Minibinder design against a pyrin domain-containing protein

The target is a pyrin domain-containing protein from Protacanthopterygii.

Target sequence: MGISSDELLAILDELGAAEVKRFQWYLNKGVLEGFPSIPKGRLEDKDRTDIVDTMVQAYNLDGAVTITVEILKKMNQNSLAGKLQENL

Starting binder: SIEMIKRNVIRAAQKVSDEPEALKNPEVSVSPSGRLYKFKFKGQVIEYRKKSGKADLEEKDGTIKEFDVAEVLNQ

Predicted starting complex, target first:
């Protein structure tokens, strides 16, 4: 059974406000080959729900999960990354 | 309870805020996950993360102050 958008949102809800901004920065910077960066204009002033929707639109659900795990690892959020990986 | 969480979060935020008197009568919302509480005031916002017990206070000038609710209440 795959990861849902609600499960992605639950993970992002555990990030603090500064951490959400850093997560958005990684999405704009680009962190994984084959996953084009998301333009800053699609990320500015977006809440966690909008970020999930944007990732799913850009990468589909499986891709959104993959890139979220990668960004969380780069942020040293290994516990949250592990929670997502347990459901893969 | 939501009222107990609201009371504790606001009391803690009042100890760290530049404008503690403005932290009253918030609009309260809870995320679909049940993990994130938002308290919106007229120029300030508090986000409370239930699992960690930590909150972020955004002041009117955009400054963000992170604090542990229980730790601040014990000061």

All structures and effects described here are predicted rather than measured, and real binding may differ.

1. The first mutant pairs two binder loop changes, S33T and R35N. S33 rests on target A10 and hydrogen-bonds to target D13, while R35 forms a salt bridge with target E14. The pair is predicted to improve binding, and this mutant becomes the parent for further changes. T33 keeps the serine's contacts and reaches target L9, plausibly through its extra methyl group, while N35 has no stable partner. Binder E58 and I64 now engage target K21, and binder K51 leaves both its salt bridge with target E14 and the like charge of target K83. Neither change can be credited alone.

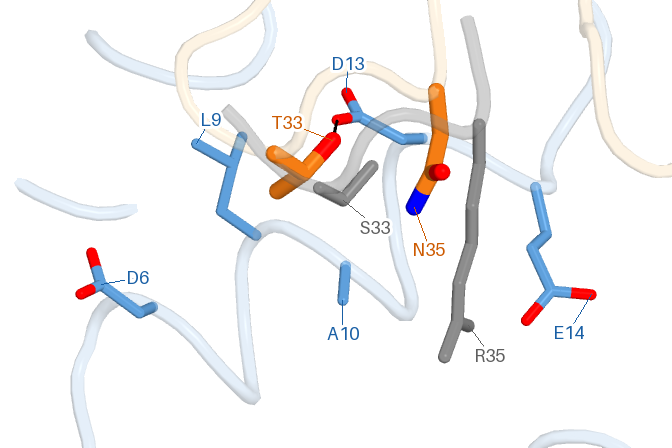
S33T and R35N beside target D6, L9, A10, D13 and E14, with old side chains gray, new ones orange and target residues blue. In every panel, a dashed line is a polar contact in that particular model; the discussion ignores those that don't recur across predictions.

2. Q44Y replaces a glutamine in the binder's third strand that has no lasting contact with the target. Predicted affinity is higher, and the change is kept. The tyrosine makes no lasting contact either, so any benefit is probably indirect. Binder K51 packs against target E14 and regains that salt bridge, while binder K38 comes near the like charge of target R48.

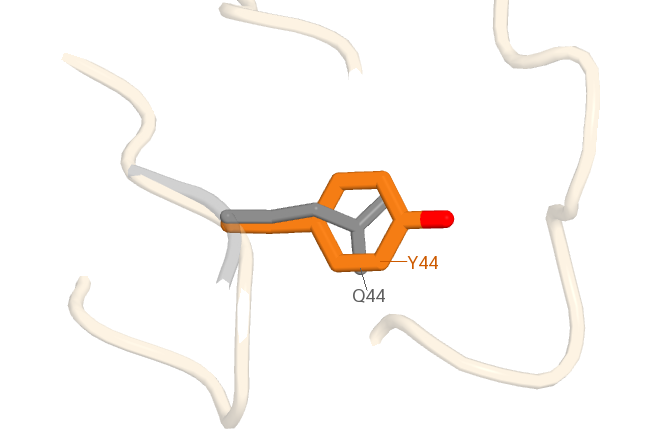
Q44Y, with no target residue close enough to draw.

3. D56H and I64D alter the binder's fourth and fifth strands. D56 touches target A17 and hydrogen-bonds to its backbone, and I64 lies against target A17 and A18. The calculation strongly disfavors this mutant, so the parent stays. No reliable bound arrangement emerges. Losing the backbone bond or putting a charge against the alanines could each be responsible.

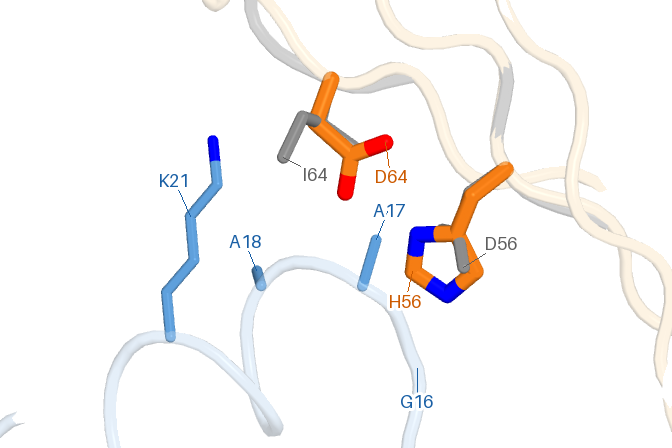
D56H and I64D overlaid on the parent's pose, with target G16, A17, A18 and K21.

4. E58I replaces a fourth-strand glutamate that forms a salt bridge with target K21. The mutant is a far better predicted binder and becomes the parent. I58 packs against target A17. Covering this small nonpolar residue is probably worth more than a charge pair that competes with water.

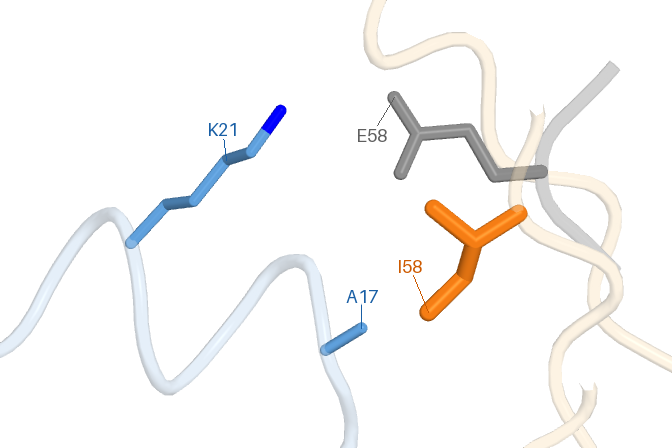
E58I with target A17 and K21.

5. K51F changes a loop lysine that lies against target E14 and pairs with its charge, close to the positive target K83. Predicted affinity is about the same, and the parent is retained. F51 has no stable target contact, but binder T33 packs against target D13, binder N35 bonds to that residue's backbone, and binder R49 reaches target L15. These gains may offset the lost salt bridge.

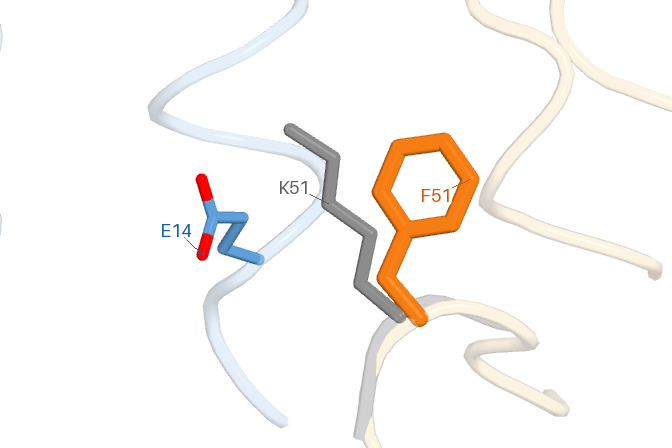
K51F with target E14.

6. E71A removes a charge from the binder's second helix, at a position with no persistent target contact. The calculation shows no real preference, and the change is not kept. The alanine also stays out of the interface, which likely explains the result.

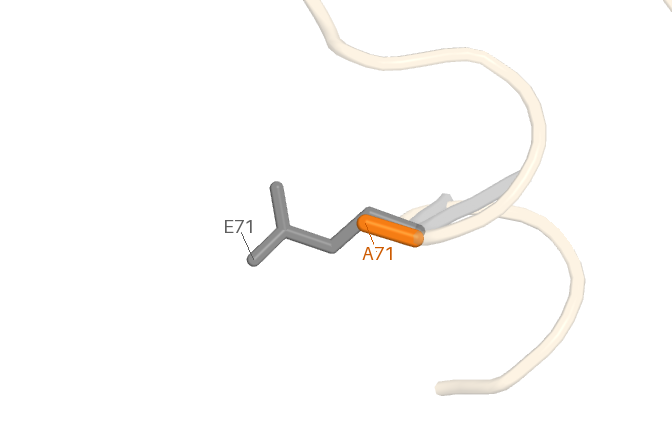
E71A, with no target residue near enough to show.

7. K51G removes the loop side chain that pairs with target E14. It is predicted to impair binding and is dropped. Glycine makes no lasting contact and, unlike phenylalanine, brings no gains elsewhere. The lost interaction probably goes uncompensated, and the loop may also be looser.

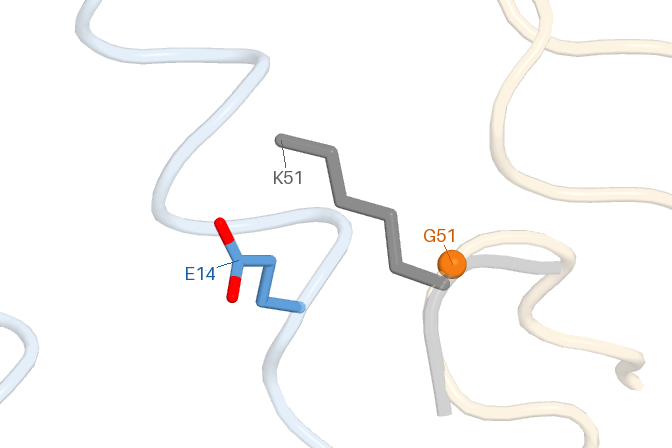
K51G with target E14.

8. R49K swaps one positive residue for another in the third strand, where the arginine lies across target E14 and G16. Predicted affinity is much lower, and the parent stands. K49 touches target E14 but not G16, and binder K51 stops packing against target E14. Charge alone seems insufficient here, and arginine's reach and flat end may be what fits.

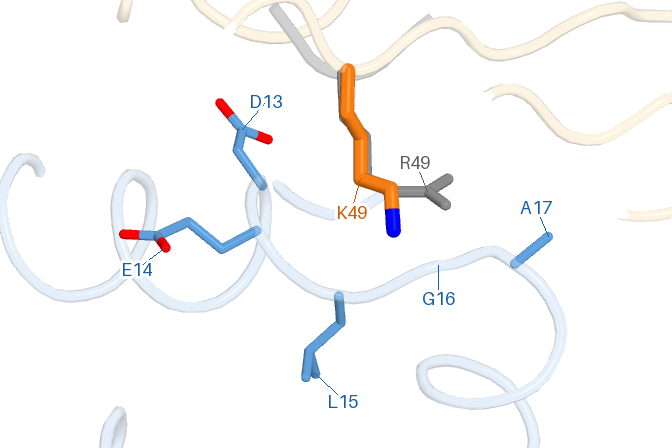
R49K with target D13, E14, L15, G16 and A17.

9. E19D shortens a binder loop residue with no stable target contact, and I58E replaces the isoleucine covering target A17. Together they are predicted to destabilize the complex greatly, and neither is kept. D19 remains unengaged, while E58 restores the salt bridge to target K21. Since this reverses the change isolated in mutant 4, position 58 is the likely cause.

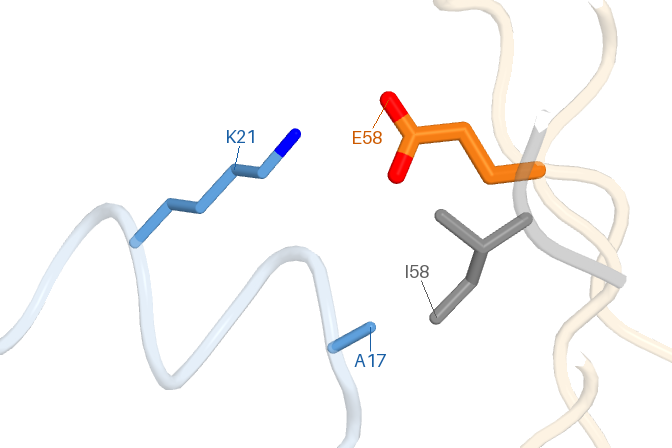
I58E with target A17 and K21.

10. E47W puts a large aromatic in place of the third-strand glutamate that pairs with target R48. The result is a far poorer predicted binder and is set aside. Binder W47 packs against target D47, but the salt bridge is gone. Binder R49 and K51 both lose their packing against target E14, although R49 gains target L15. The ring apparently cannot replace the charge pair and may displace its neighbors.

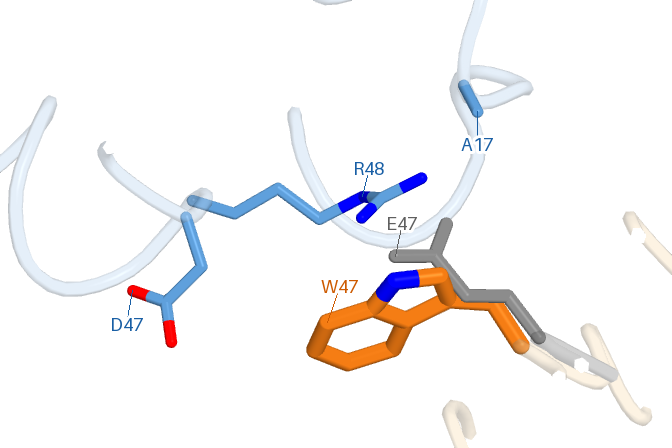
E47W with target A17, D47 and R48.

11. P32W replaces the loop proline that sits against target L9. The calculation strongly disfavors it, and proline stays. W32 finds no stable partner, binder S31 loses its hydrogen bond to target D13, and binder T33 comes off target L9 and A10. Binder N35 gains a bond to the backbone of target D13, while binder R49 approaches the like charge of target R48. The compact, rigid proline probably shapes the loop for its neighbors' contacts.

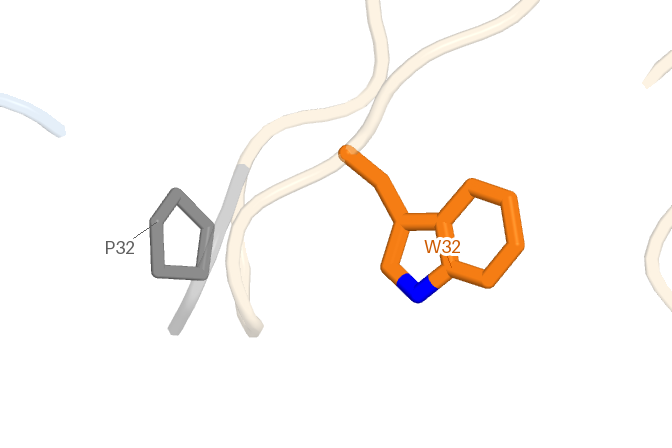
P32W with the parent overlaid on the mutant's pose and no target residue close enough to draw.

12. K51Y exchanges the lysine paired with target E14 for tyrosine. Predicted binding is essentially unchanged, so the parent remains. Y51 has no persistent contact, but as with phenylalanine, binder T33 and N35 gain contacts with target D13, and binder R49 with target L15. The salt bridge seems dispensable when an aromatic residue takes this position.

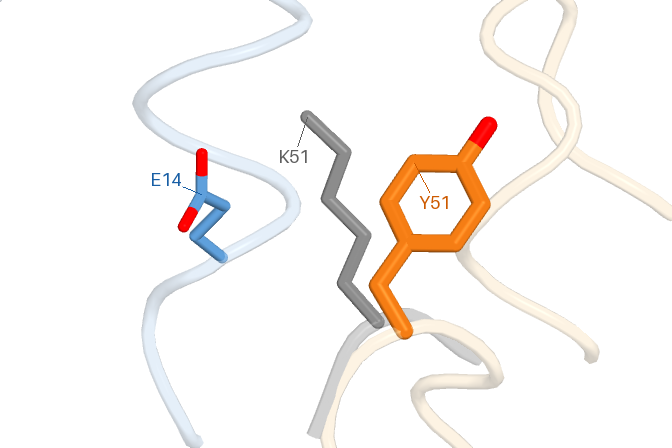
K51Y with target E14.

13. K51A trims the same lysine beside target E14 to a methyl group. Predicted affinity is lower, and the change is discarded. A51 does not engage the target, and binder R49 moves near the positive target R48. Alanine thus behaves like glycine, suggesting that side-chain size matters more here than glycine's flexibility.

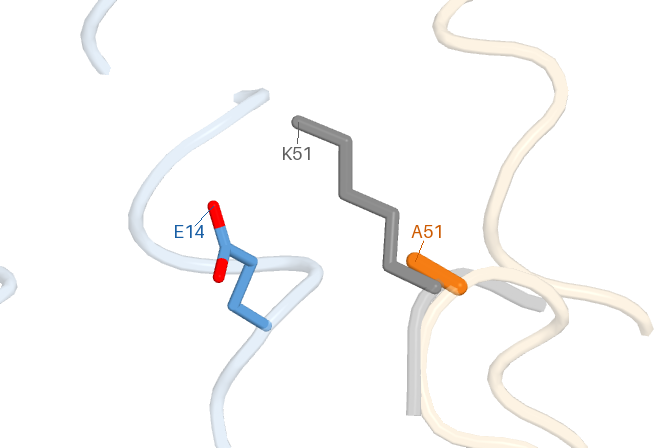
K51A with target E14.

14. R49N places a short, neutral amide where arginine covers target E14 and G16. This is predicted to impair binding severely and is not carried forward. N49 hydrogen-bonds to the backbone of target D13, and binder K38 is no longer near target R48. However, the arginine's packing is lost, as is that of binder K51 against target E14. As with lysine, the shorter side chain probably cannot cover this surface.

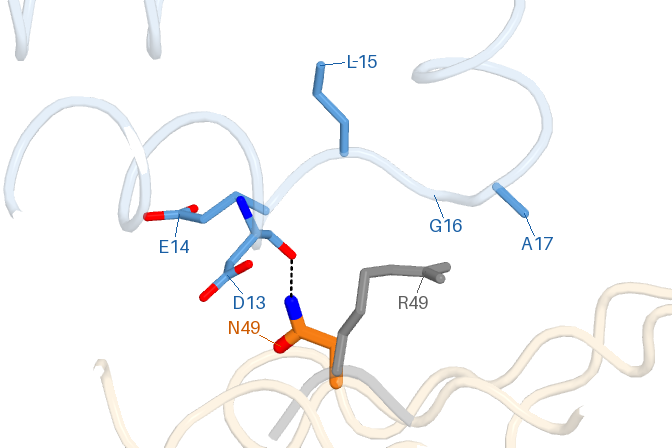
R49N with target D13, E14, L15, G16 and A17.

15. D56Y replaces the fourth-strand aspartate bonded to the backbone of target A17. The mutant is a much poorer predicted binder, and D56 stays. Its position on the target is too uncertain to assign contacts. A short carboxylate is well suited to accepting a backbone hydrogen bond, and a bulky ring may not fit so close to the target's main chain.

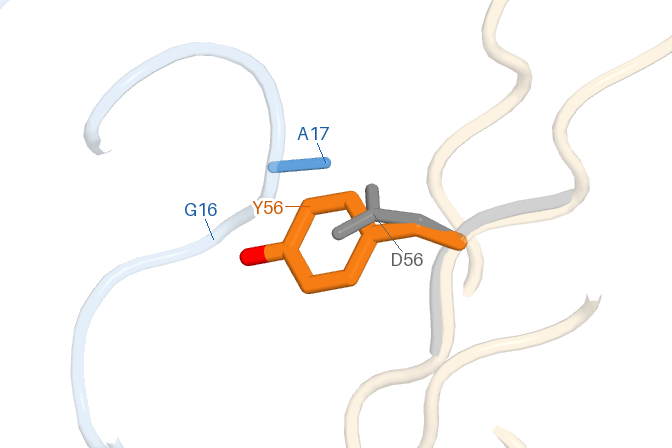
D56Y overlaid on the parent's pose, with target G16 and A17.

16. R49K and I64M change the arginine on target E14 and G16 and the isoleucine on target A17, A18 and K21. Predicted affinity falls sharply, and both are dropped. The binder cannot be placed with confidence. R49K alone is already costly in mutant 8, so the methionine's effect is unknown.

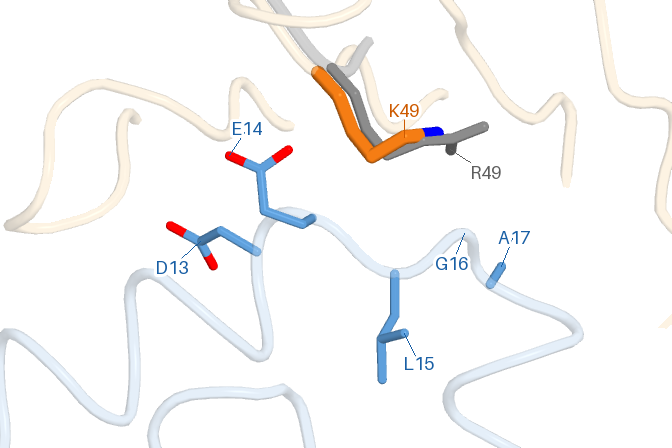
R49K with target D13, E14, L15, G16 and A17.

17. R49T and D56M replace the arginine spanning target E14 and G16 and the aspartate bonded to target A17. The pair is heavily disfavored by the calculation, leaving the parent in place. No dependable complex is obtained. Other single changes at each position are costly, so both may contribute.

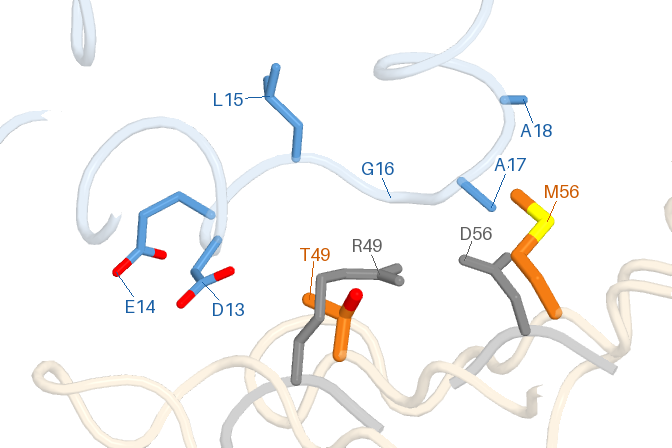
R49T and D56M with target D13, E14, L15, G16, A17 and A18.

18. E47R reverses the charge that pairs with target R48, and I64E puts an acid where isoleucine meets target A17, A18 and K21. The mutant is predicted to destabilize the complex severely and is not adopted. Its bound arrangement is uncertain. Repulsion from target R48 and loss of nonpolar packing are both plausible, but cannot be separated.

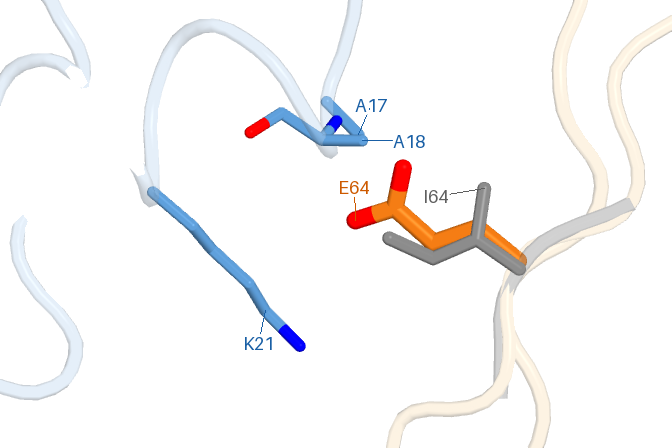
I64E overlaid on the parent's pose, with target A17, A18 and K21.

The best design is mutant 4, which carries S33T, R35N, Q44Y and E58I. It is a far better predicted binder than the starting design, and its interface is modelled with confidence.

Final binder: SIEMIKRNVIRAAQKVSDEPEALKNPEVSVSPTGNLYKFKFKGYVIEYRKKSGKADLIEKDGTIKEFDVAEVLNQ

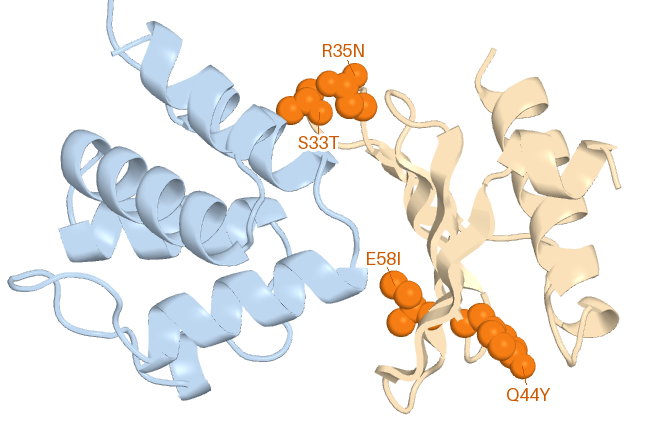
The whole final complex, with the target pale blue, the binder pale orange and side chains that differ from the start as orange spheres.

The predictions favor a binder whose strands fit closely around target E14 to A18. That means arginine at binder position 49 across target E14 and G16, aspartate at 56 for the backbone of target A17, and isoleucine at 58 covering that alanine in preference to a salt bridge with target K21. Binder I64 extends this nonpolar patch, although no mutant changes it alone. Glutamate at binder position 47 is favored opposite target R48.

In the binder's loop, S31, P32 and T33 meet target L9, A10 and D13, where small hydroxyl side chains and a rigid proline appear to suit. Binder position 51 accepts lysine, phenylalanine or tyrosine, and tyrosine is favored at 44 without a direct contact to explain it. The predictions argue against glycine or alanine at 51, bulky aromatics at 32, 47 or 56, a return to glutamate at 58, and shorter residues at 49, even one that keeps the charge.